# Fitting a nanobody to a YdhG-like domain

A surface that mixes aromatic rings with polar groups poses a double problem: a binder must cover the rings while replacing the hydrogen bonds that their neighbors made with water. The site on this YdhG-like domain-containing protein was such a surface, with tryptophan, methionine, histidine and tyrosine on strands bordered by polar loops. All structures and binding outcomes described here were computed rather than measured.

Target sequence: MQESVKLKTIDEYIGTCSEEIQPKLRKLRQIILDASPELTEKISWNMPTFYFKGNVIHFAAHKRHIGLYCGAETVKVFSNILHSYKTSNGTIQISNDRELDIDLIQNIVRFNIEGNRNK

Starting nanobody sequence: EVQLQASGGGLVQAGGSLRLSCAASGSILSIEGMAWYRQSPGKERELVAKSFDGDTDYADSVKGRFTISNDAAKNTVDLQMNSLKPEDTAVYYCNALVEVKDGGGLELEEVWGQGTQVTVSS

Co-folded model of the target and the binder:
Amino acid sequence: MQESVKLKTIDEYIGTCSEEIQPKLRKLRQIILDASPELTEKISWNMPTFYFKGNVIHFAAHKRHIGLYCGAETVKVFSNILHSYKTSNGTIQISNDRELDIDLIQNIVRFNIEGNRNK
Amino acid sequence: EVQLQASGGGLVQAGGSLRLSCAASGSILSIEGMAWYRQSPGKERELVAKSFDGDTDYADSVKGRFTISNDAAKNTVDLQMNSLKPEDTAVYYCNALVEVKDGGGLELEEVWGQGTQVTVSS
Repeated sequence: MQESVKLKTIDEYIGTCSEEIQPKLRKLRQIILDASPELTEKISWNMPTFYFKGNVIHFAAHKRHIGLYCGAETVKVFSNILHSYKTSNGTIQISNDRELDIDLIQNIVRFNIEGNRNK
Repeated sequence: EVQLQASGGGLVQAGGSLRLSCAASGSILSIEGMAWYRQSPGKERELVAKSFDGDTDYADSVKGRFTISNDAAKNTVDLQMNSLKPEDTAVYYCNALVEVKDGGGLELEEVWGQGTQVTVSS
């Protein structure tokens, strides 16, 4: 993101990204929403954020990857099936060239939803 | 709670340099991203520099003159400003995306620091 615009919606965020990645970002948004009807959307730190009794997941487009921010505990829990991804404390990097893994993403989202449920 | 404190501003002659620092304190697990914004009188706050997830971005007006960097030992993010111009005069604000300790699950929070004045005389 080169210049700051006060973003209010995920659609506005996606519109600021390169045209070539926009379809993939829209697909990612829908994959996350399809994981649970309990999720609501918002913008946090100028990036897409999904919420249920606390933040569940964020994503952001970068130059060569999409960053999926699910939290350090979740990355650790899923580490056995994340070997082919570049990861750090609370982030998973999905290369722009890589197909979105629907089941993986939805399992991560549902794990975080259950983590928030008894809040 | 998490707090950001920006410092390092001041008065400098055109062509000079300043180094701004943004220090984070509180119950922080990690700093996921850091940015510097600035606001001139009568104008909207604008992004100056951002460091997030391996990418660094600069406003066109500061490219080649400003450098964002971090100091993990001090838990700070710095903005080195070289070749300053009168147009760089503004209040500079740091902003961070932090993961906090006391959340059950994902707790990324956006935090703003207080501004620090930079004035560049011609």

Numbering ran sequentially along each chain, not by an antibody scheme. Each round mutated the reference, meaning the best design so far, and was judged against it.

## CDR1 and the neighboring loops

Round 1 put tyrosine in place of Glu32 and leucine in place of Phe52, which, according to the structural model, increased binding. In CDR1, Glu32 had only grazed target Thr91, whereas Tyr32 lay against Tyr69, Gly90 and Thr91. In CDR2, Leu52 kept the phenylalanine's contacts with target Trp45, His62 and Tyr69 but lost Met47. The new ring's coverage plausibly helped, though neither mutation was tested alone. Both were carried forward.

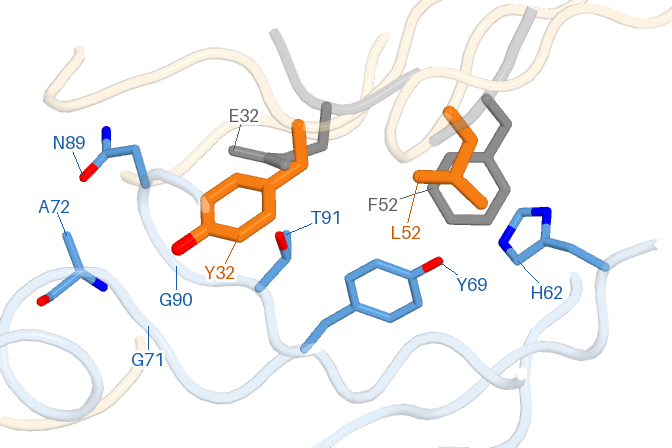
Tyrosine in place of Glu32 and leucine in place of Phe52, with old side chains gray, new ones orange, and target residues including His62, Tyr69 and Thr91 blue. Here and below, any dashes link polar atoms that lie close in one sampled model; the text follows the consensus of the predictions, so the two can differ.

In round 2, the binder with arginine in place of Tyr32 and isoleucine in place of Leu108 was predicted to underperform the reference by a wide margin. Tyr32 had covered target Tyr69, Gly90 and Thr91, while Leu108 in CDR3 had touched target His58 and made a backbone hydrogen bond to Asn55. The variant could not be placed reliably, leaving the cause unresolved.

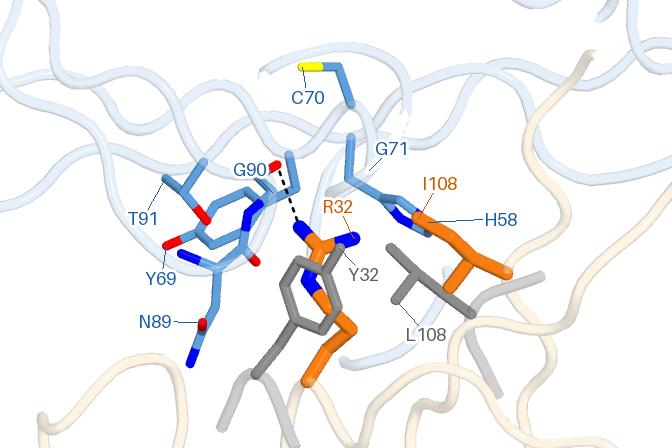
Arginine in place of Tyr32 and isoleucine in place of Leu108, with target His58, Tyr69 and Thr91.

Round 3 tried tyrosine in place of Gly104; predicted affinity roughly matched the reference. This CDR3 glycine had hydrogen-bonded through its backbone to target Lys119, whereas the tyrosine merely brushed Gly115 and Lys119. The ring apparently found little to cover and was not kept.

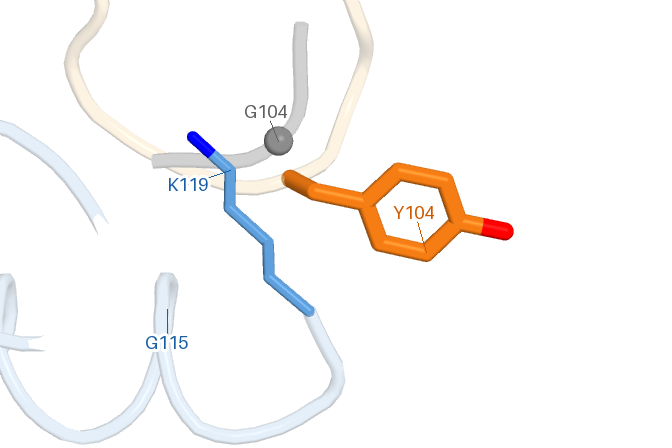
Tyrosine in place of Gly104, with target Gly115 and Lys119.

With phenylalanine in place of Ser30, the round 4 binder was expected to bind about as avidly as the reference. The CDR1 serine had rested on target Asn89, and the ring reached Ala72 as well. That extra contact brought no evident benefit, so serine stayed.

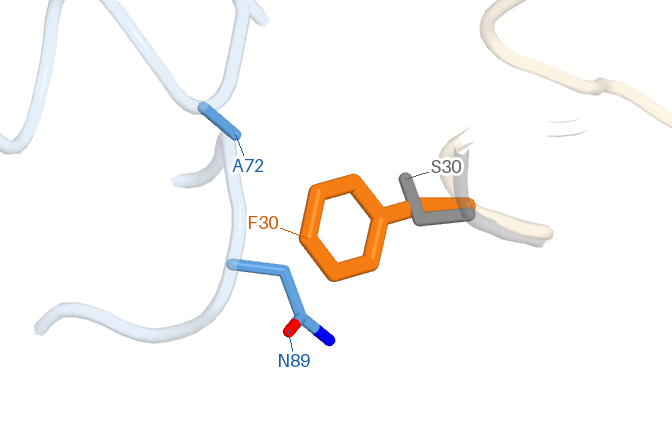
Phenylalanine in place of Ser30, with target Ala72 and Asn89.

## The target's strands and the edge of CDR2

The round 5 form, with phenylalanine in place of Leu106, was predicted to grip the target more tightly. Leucine at this CDR3 position had met target Asn55, Val56 and Cys70. Phenylalanine held those and added His58, Tyr69 and Gly71, suggesting that a larger nonpolar side chain filled the patch better. This became the reference.

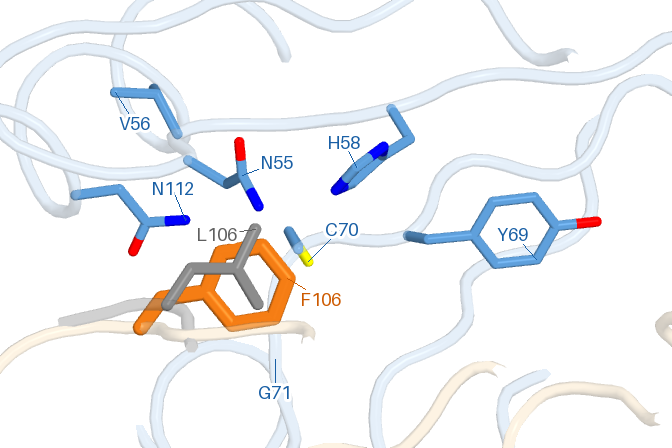
Phenylalanine in place of Leu106, with target Asn55, Val56, His58, Tyr69, Cys70 and Gly71.

In round 6, glycine in place of Asp57 left modelled binding essentially unaffected. The CDR2 aspartate had only skimmed target Met1, and glycine made no lasting contact, so there was probably little to lose. The reference stood.

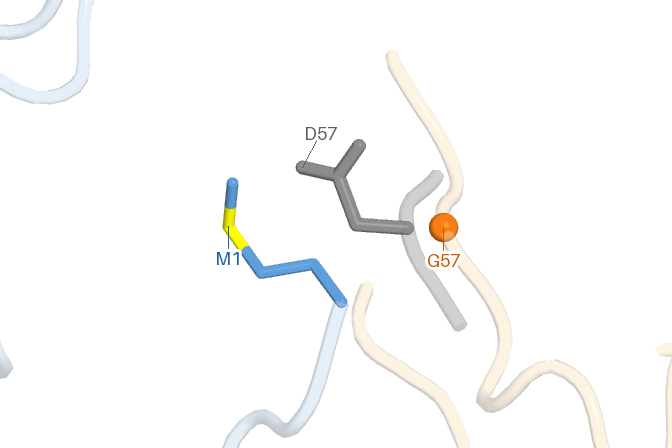
Glycine in place of Asp57, with target Met1.

In round 7, the binder with tyrosine in place of Leu97 was predicted to outbind the reference. The CDR3 leucine had leaned on target Trp45. Tyrosine also reached Met47 and His58 and hydrogen-bonded to the latter, although binder Phe106 gave up its own His58 contact. Elsewhere, the backbone of binder Leu29 gained a hydrogen bond to target Asn89. A ring tipped with a hydroxyl seemed well suited to this partly oily, partly polar surface, and Tyr97 was carried forward.

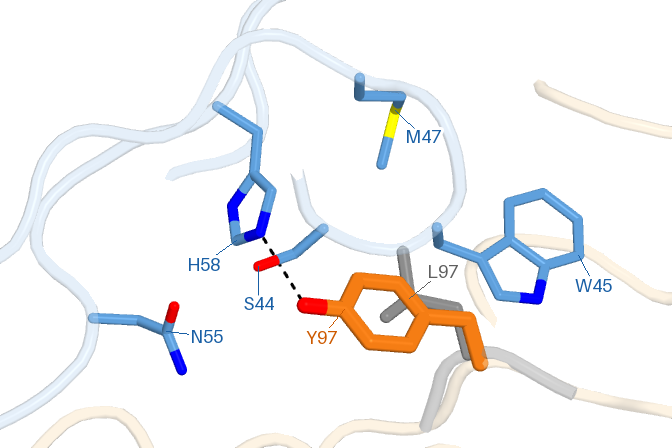
Tyrosine in place of Leu97, with target Trp45, Met47 and His58.

Round 8 combined lysine in place of Gly33 with histidine in place of Phe106; computed affinity fell far below the reference. Lys33 in CDR1 formed a salt bridge with target Glu3, where glycine had scarcely met Trp45, but His106 retained only target Asn55. The nanobody shifted, and its Lys50 and Leu52 both came off target Trp45. Either mutation could have been responsible, and neither was kept.

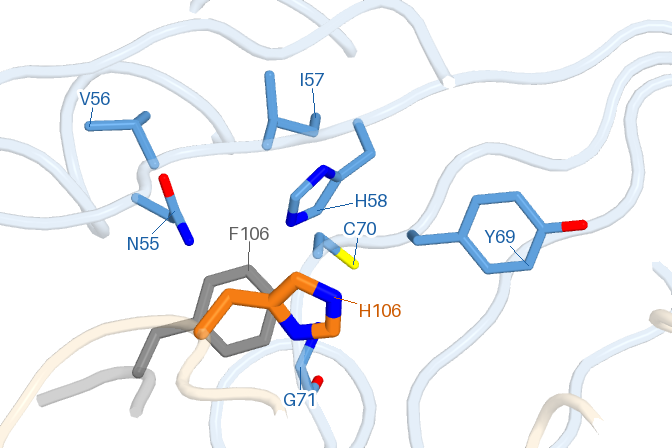
Histidine in place of Phe106, with target Asn55, Val56, Tyr69 and Cys70.

## CDR2 beside target His62

With phenylalanine in place of Asp55, the round 9 binder was expected to bind less avidly than the reference. Aspartate had hydrogen-bonded to target His62 and the backbone of Lys63. The ring lay against His62 and His65 but could not replace those bonds, and binder Asp53 lost its own to target His65 and Gln93. This corner appeared to favor a polar network over bulk, and aspartate stayed.

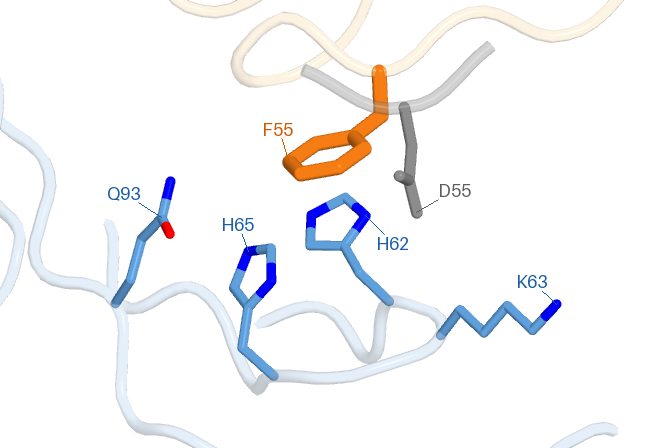
Phenylalanine in place of Asp55, with target His62, Lys63, His65 and Gln93.

## CDR3 beside target Val56 and Cys70

The round 10 form, with methionine in place of Phe106, gripped the target about as tightly in the model. Methionine missed target Tyr69 but still spanned Asn55, Val56, Cys70 and Gly71, implying that nonpolar reach mattered more than aromaticity. Phenylalanine remained in the reference.

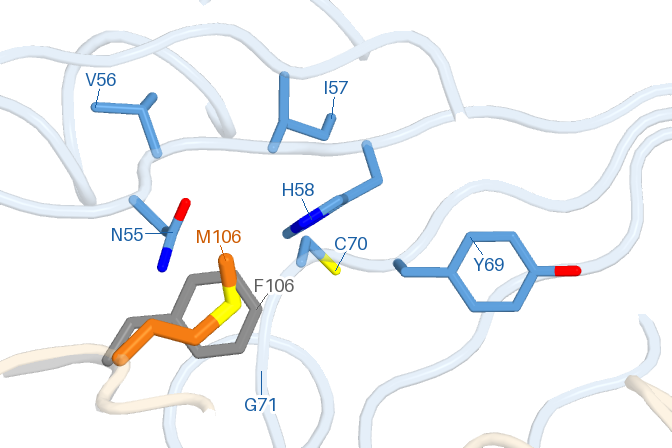
Methionine in place of Phe106, with target Asn55, Val56, Cys70 and Gly71.

According to the model, valine in place of Phe106 sharply decreased binding in round 11. Valine touched target Cys70 and Gly71 but lost Asn55, Val56 and Tyr69. Although nonpolar, it was probably too short to bridge the patch, and it was dropped.

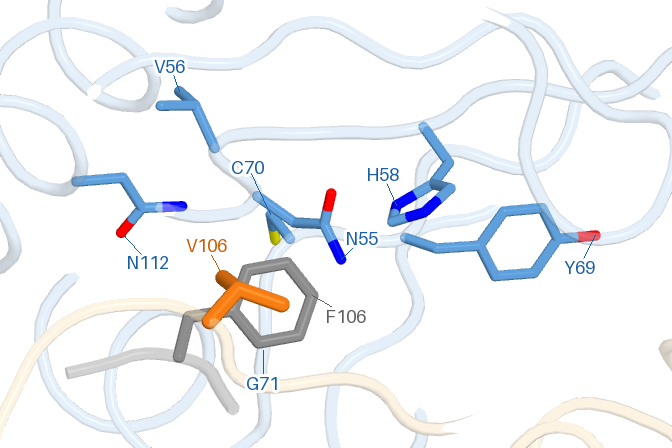
Valine in place of Phe106, with target Asn55, Val56, Cys70 and Gly71.

## Around target Trp45, Gly71 and Ala72

In round 12, the binder with valine in place of Asn95 and phenylalanine in place of Glu99 was predicted to fall far short of the reference. Both original CDR3 residues had made hydrogen bonds, Asn95 to target Trp45 and Glu99 to the backbone of target Ala72. Neither new side chain could supply such a bond, but no dependable complex emerged and their effects could not be separated. Both were discarded.

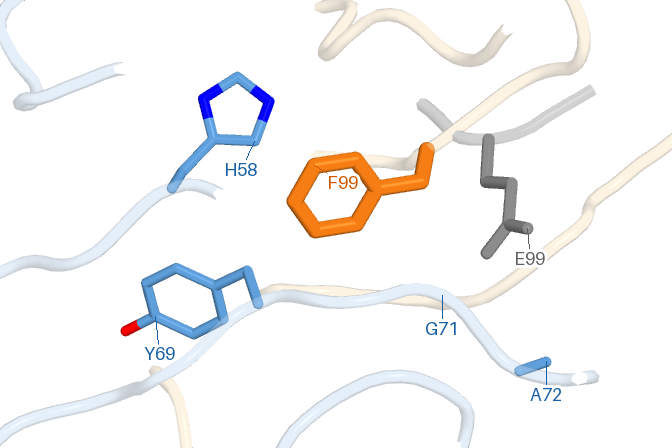
Phenylalanine in place of Glu99, with target His58, Tyr69, Gly71 and Ala72.

Round 13 tried valine in place of Leu52; predicted affinity decreased relative to the reference. Both side chains touched target Trp45 and His62, so the contacts did not explain the difference. The shorter valine may have fitted less snugly, and leucine was retained.

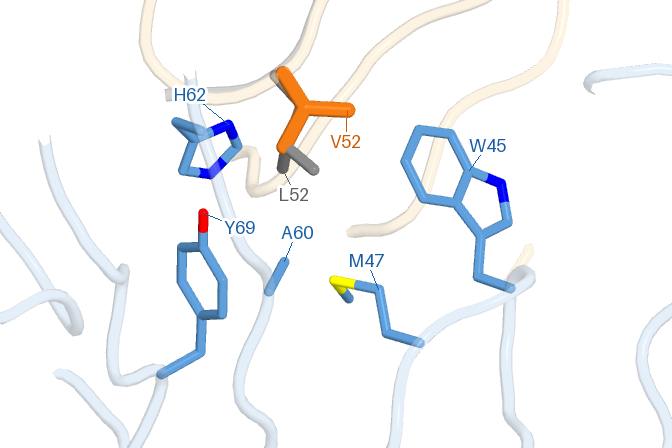
Valine in place of Leu52, with target Trp45, Met47 and His62.

With glycine in place of Glu99, the round 14 binder was expected to bind far less avidly than the reference. Glutamate had lain along target Gly71 and Ala72, hydrogen-bonding to the latter's backbone, whereas the variant had no reliable placement. Losing that anchor, perhaps with added loop flexibility, was a plausible cause.

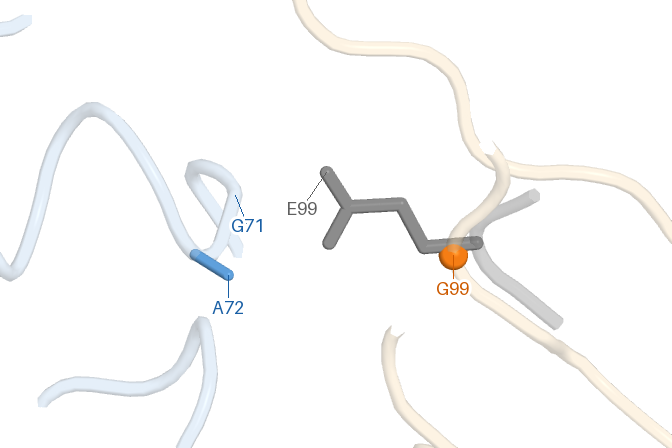
Glycine in place of Glu99, with target Gly71 and Ala72.

The round 15 form, with aspartate in place of Gly105 and histidine in place of Phe106, was predicted to grip much less tightly and was set aside. Gly105 had grazed target Lys119, while aspartate found no steady partner. His106 left the patch that phenylalanine had covered and only brushed target Glu73 and Lys119. A polar ring may have suited that patch poorly, but histidine was never tested alone.

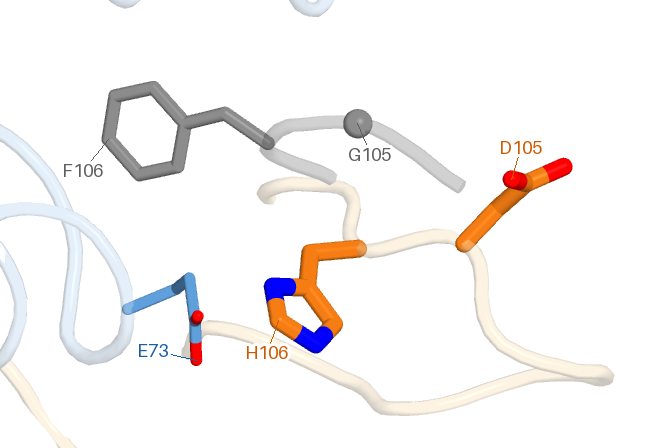
Aspartate in place of Gly105 and histidine in place of Phe106, with target Glu73 and the old binder overlaid on the new pose.

In round 16, arginine in place of Glu99 greatly decreased modelled binding. No trustworthy arrangement replaced the one in which glutamate had met target Gly71 and Ala72. Since glycine had also fared poorly, the likeliest need was a hydrogen-bond acceptor for the target backbone, which arginine's side chain could not provide.

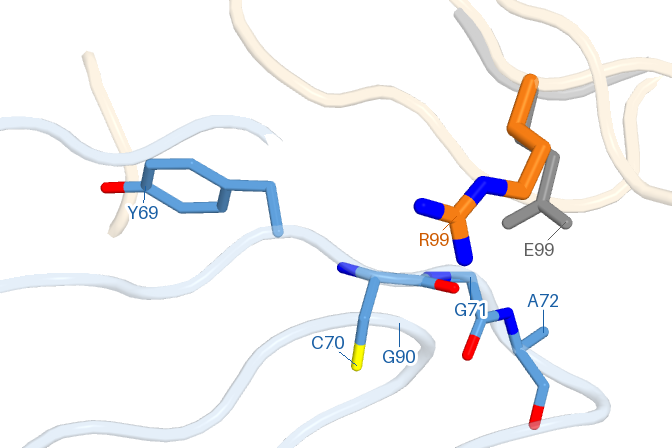
Arginine in place of Glu99, overlaid on the earlier design's pose, with target Tyr69, Gly71 and Ala72.

## The whole interface

The best design was the round 7 reference, carrying Tyr32, Leu52, Tyr97 and Phe106. It was predicted to bind far better than the starting nanobody, with moderate confidence in the modelled interface.

Its sequence: EVQLQASGGGLVQAGGSLRLSCAASGSILSIYGMAWYRQSPGKERELVAKSLDGDTDYADSVKGRFTISNDAAKNTVDLQMNSLKPEDTAVYYCNAYVEVKDGGGFELEEVWGQGTQVTVSS

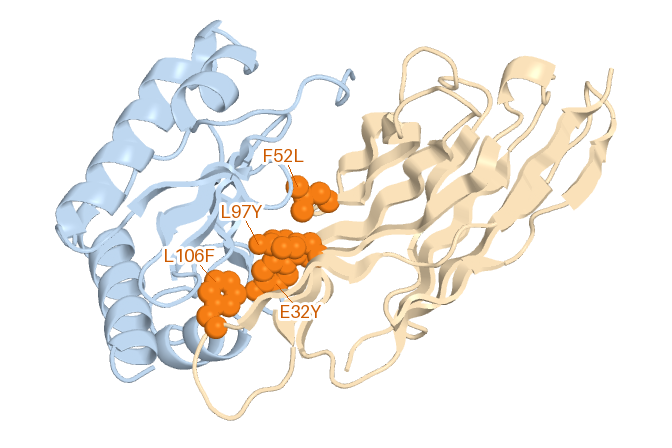
The final complex, with the target pale blue, the binder pale orange and the side chains that differ from the start as orange spheres.

The predictions favored broad side chains over the target's strands: tyrosine at binder position 97 against target Trp45, Met47 and His58, and phenylalanine or methionine at binder position 106, bridging target Asn55 and Val56 to Cys70 and Gly71. Binder Tyr32 and Leu52 were favored as a pair.

Around these, the predictions favored keeping the binder's polar anchors, especially Glu99 at the backbone of target Ala72, and Asp55 beside target His62. Binder Asp53 and Asn95 also supplied hydrogen bonds, though neither was mutated alone. The mutations tried at binder positions 30, 57 and 104 made little difference. The predictions argued against valine at 52 or 106, phenylalanine at 55 and replacing Glu99, and, less conclusively, against histidine at 106.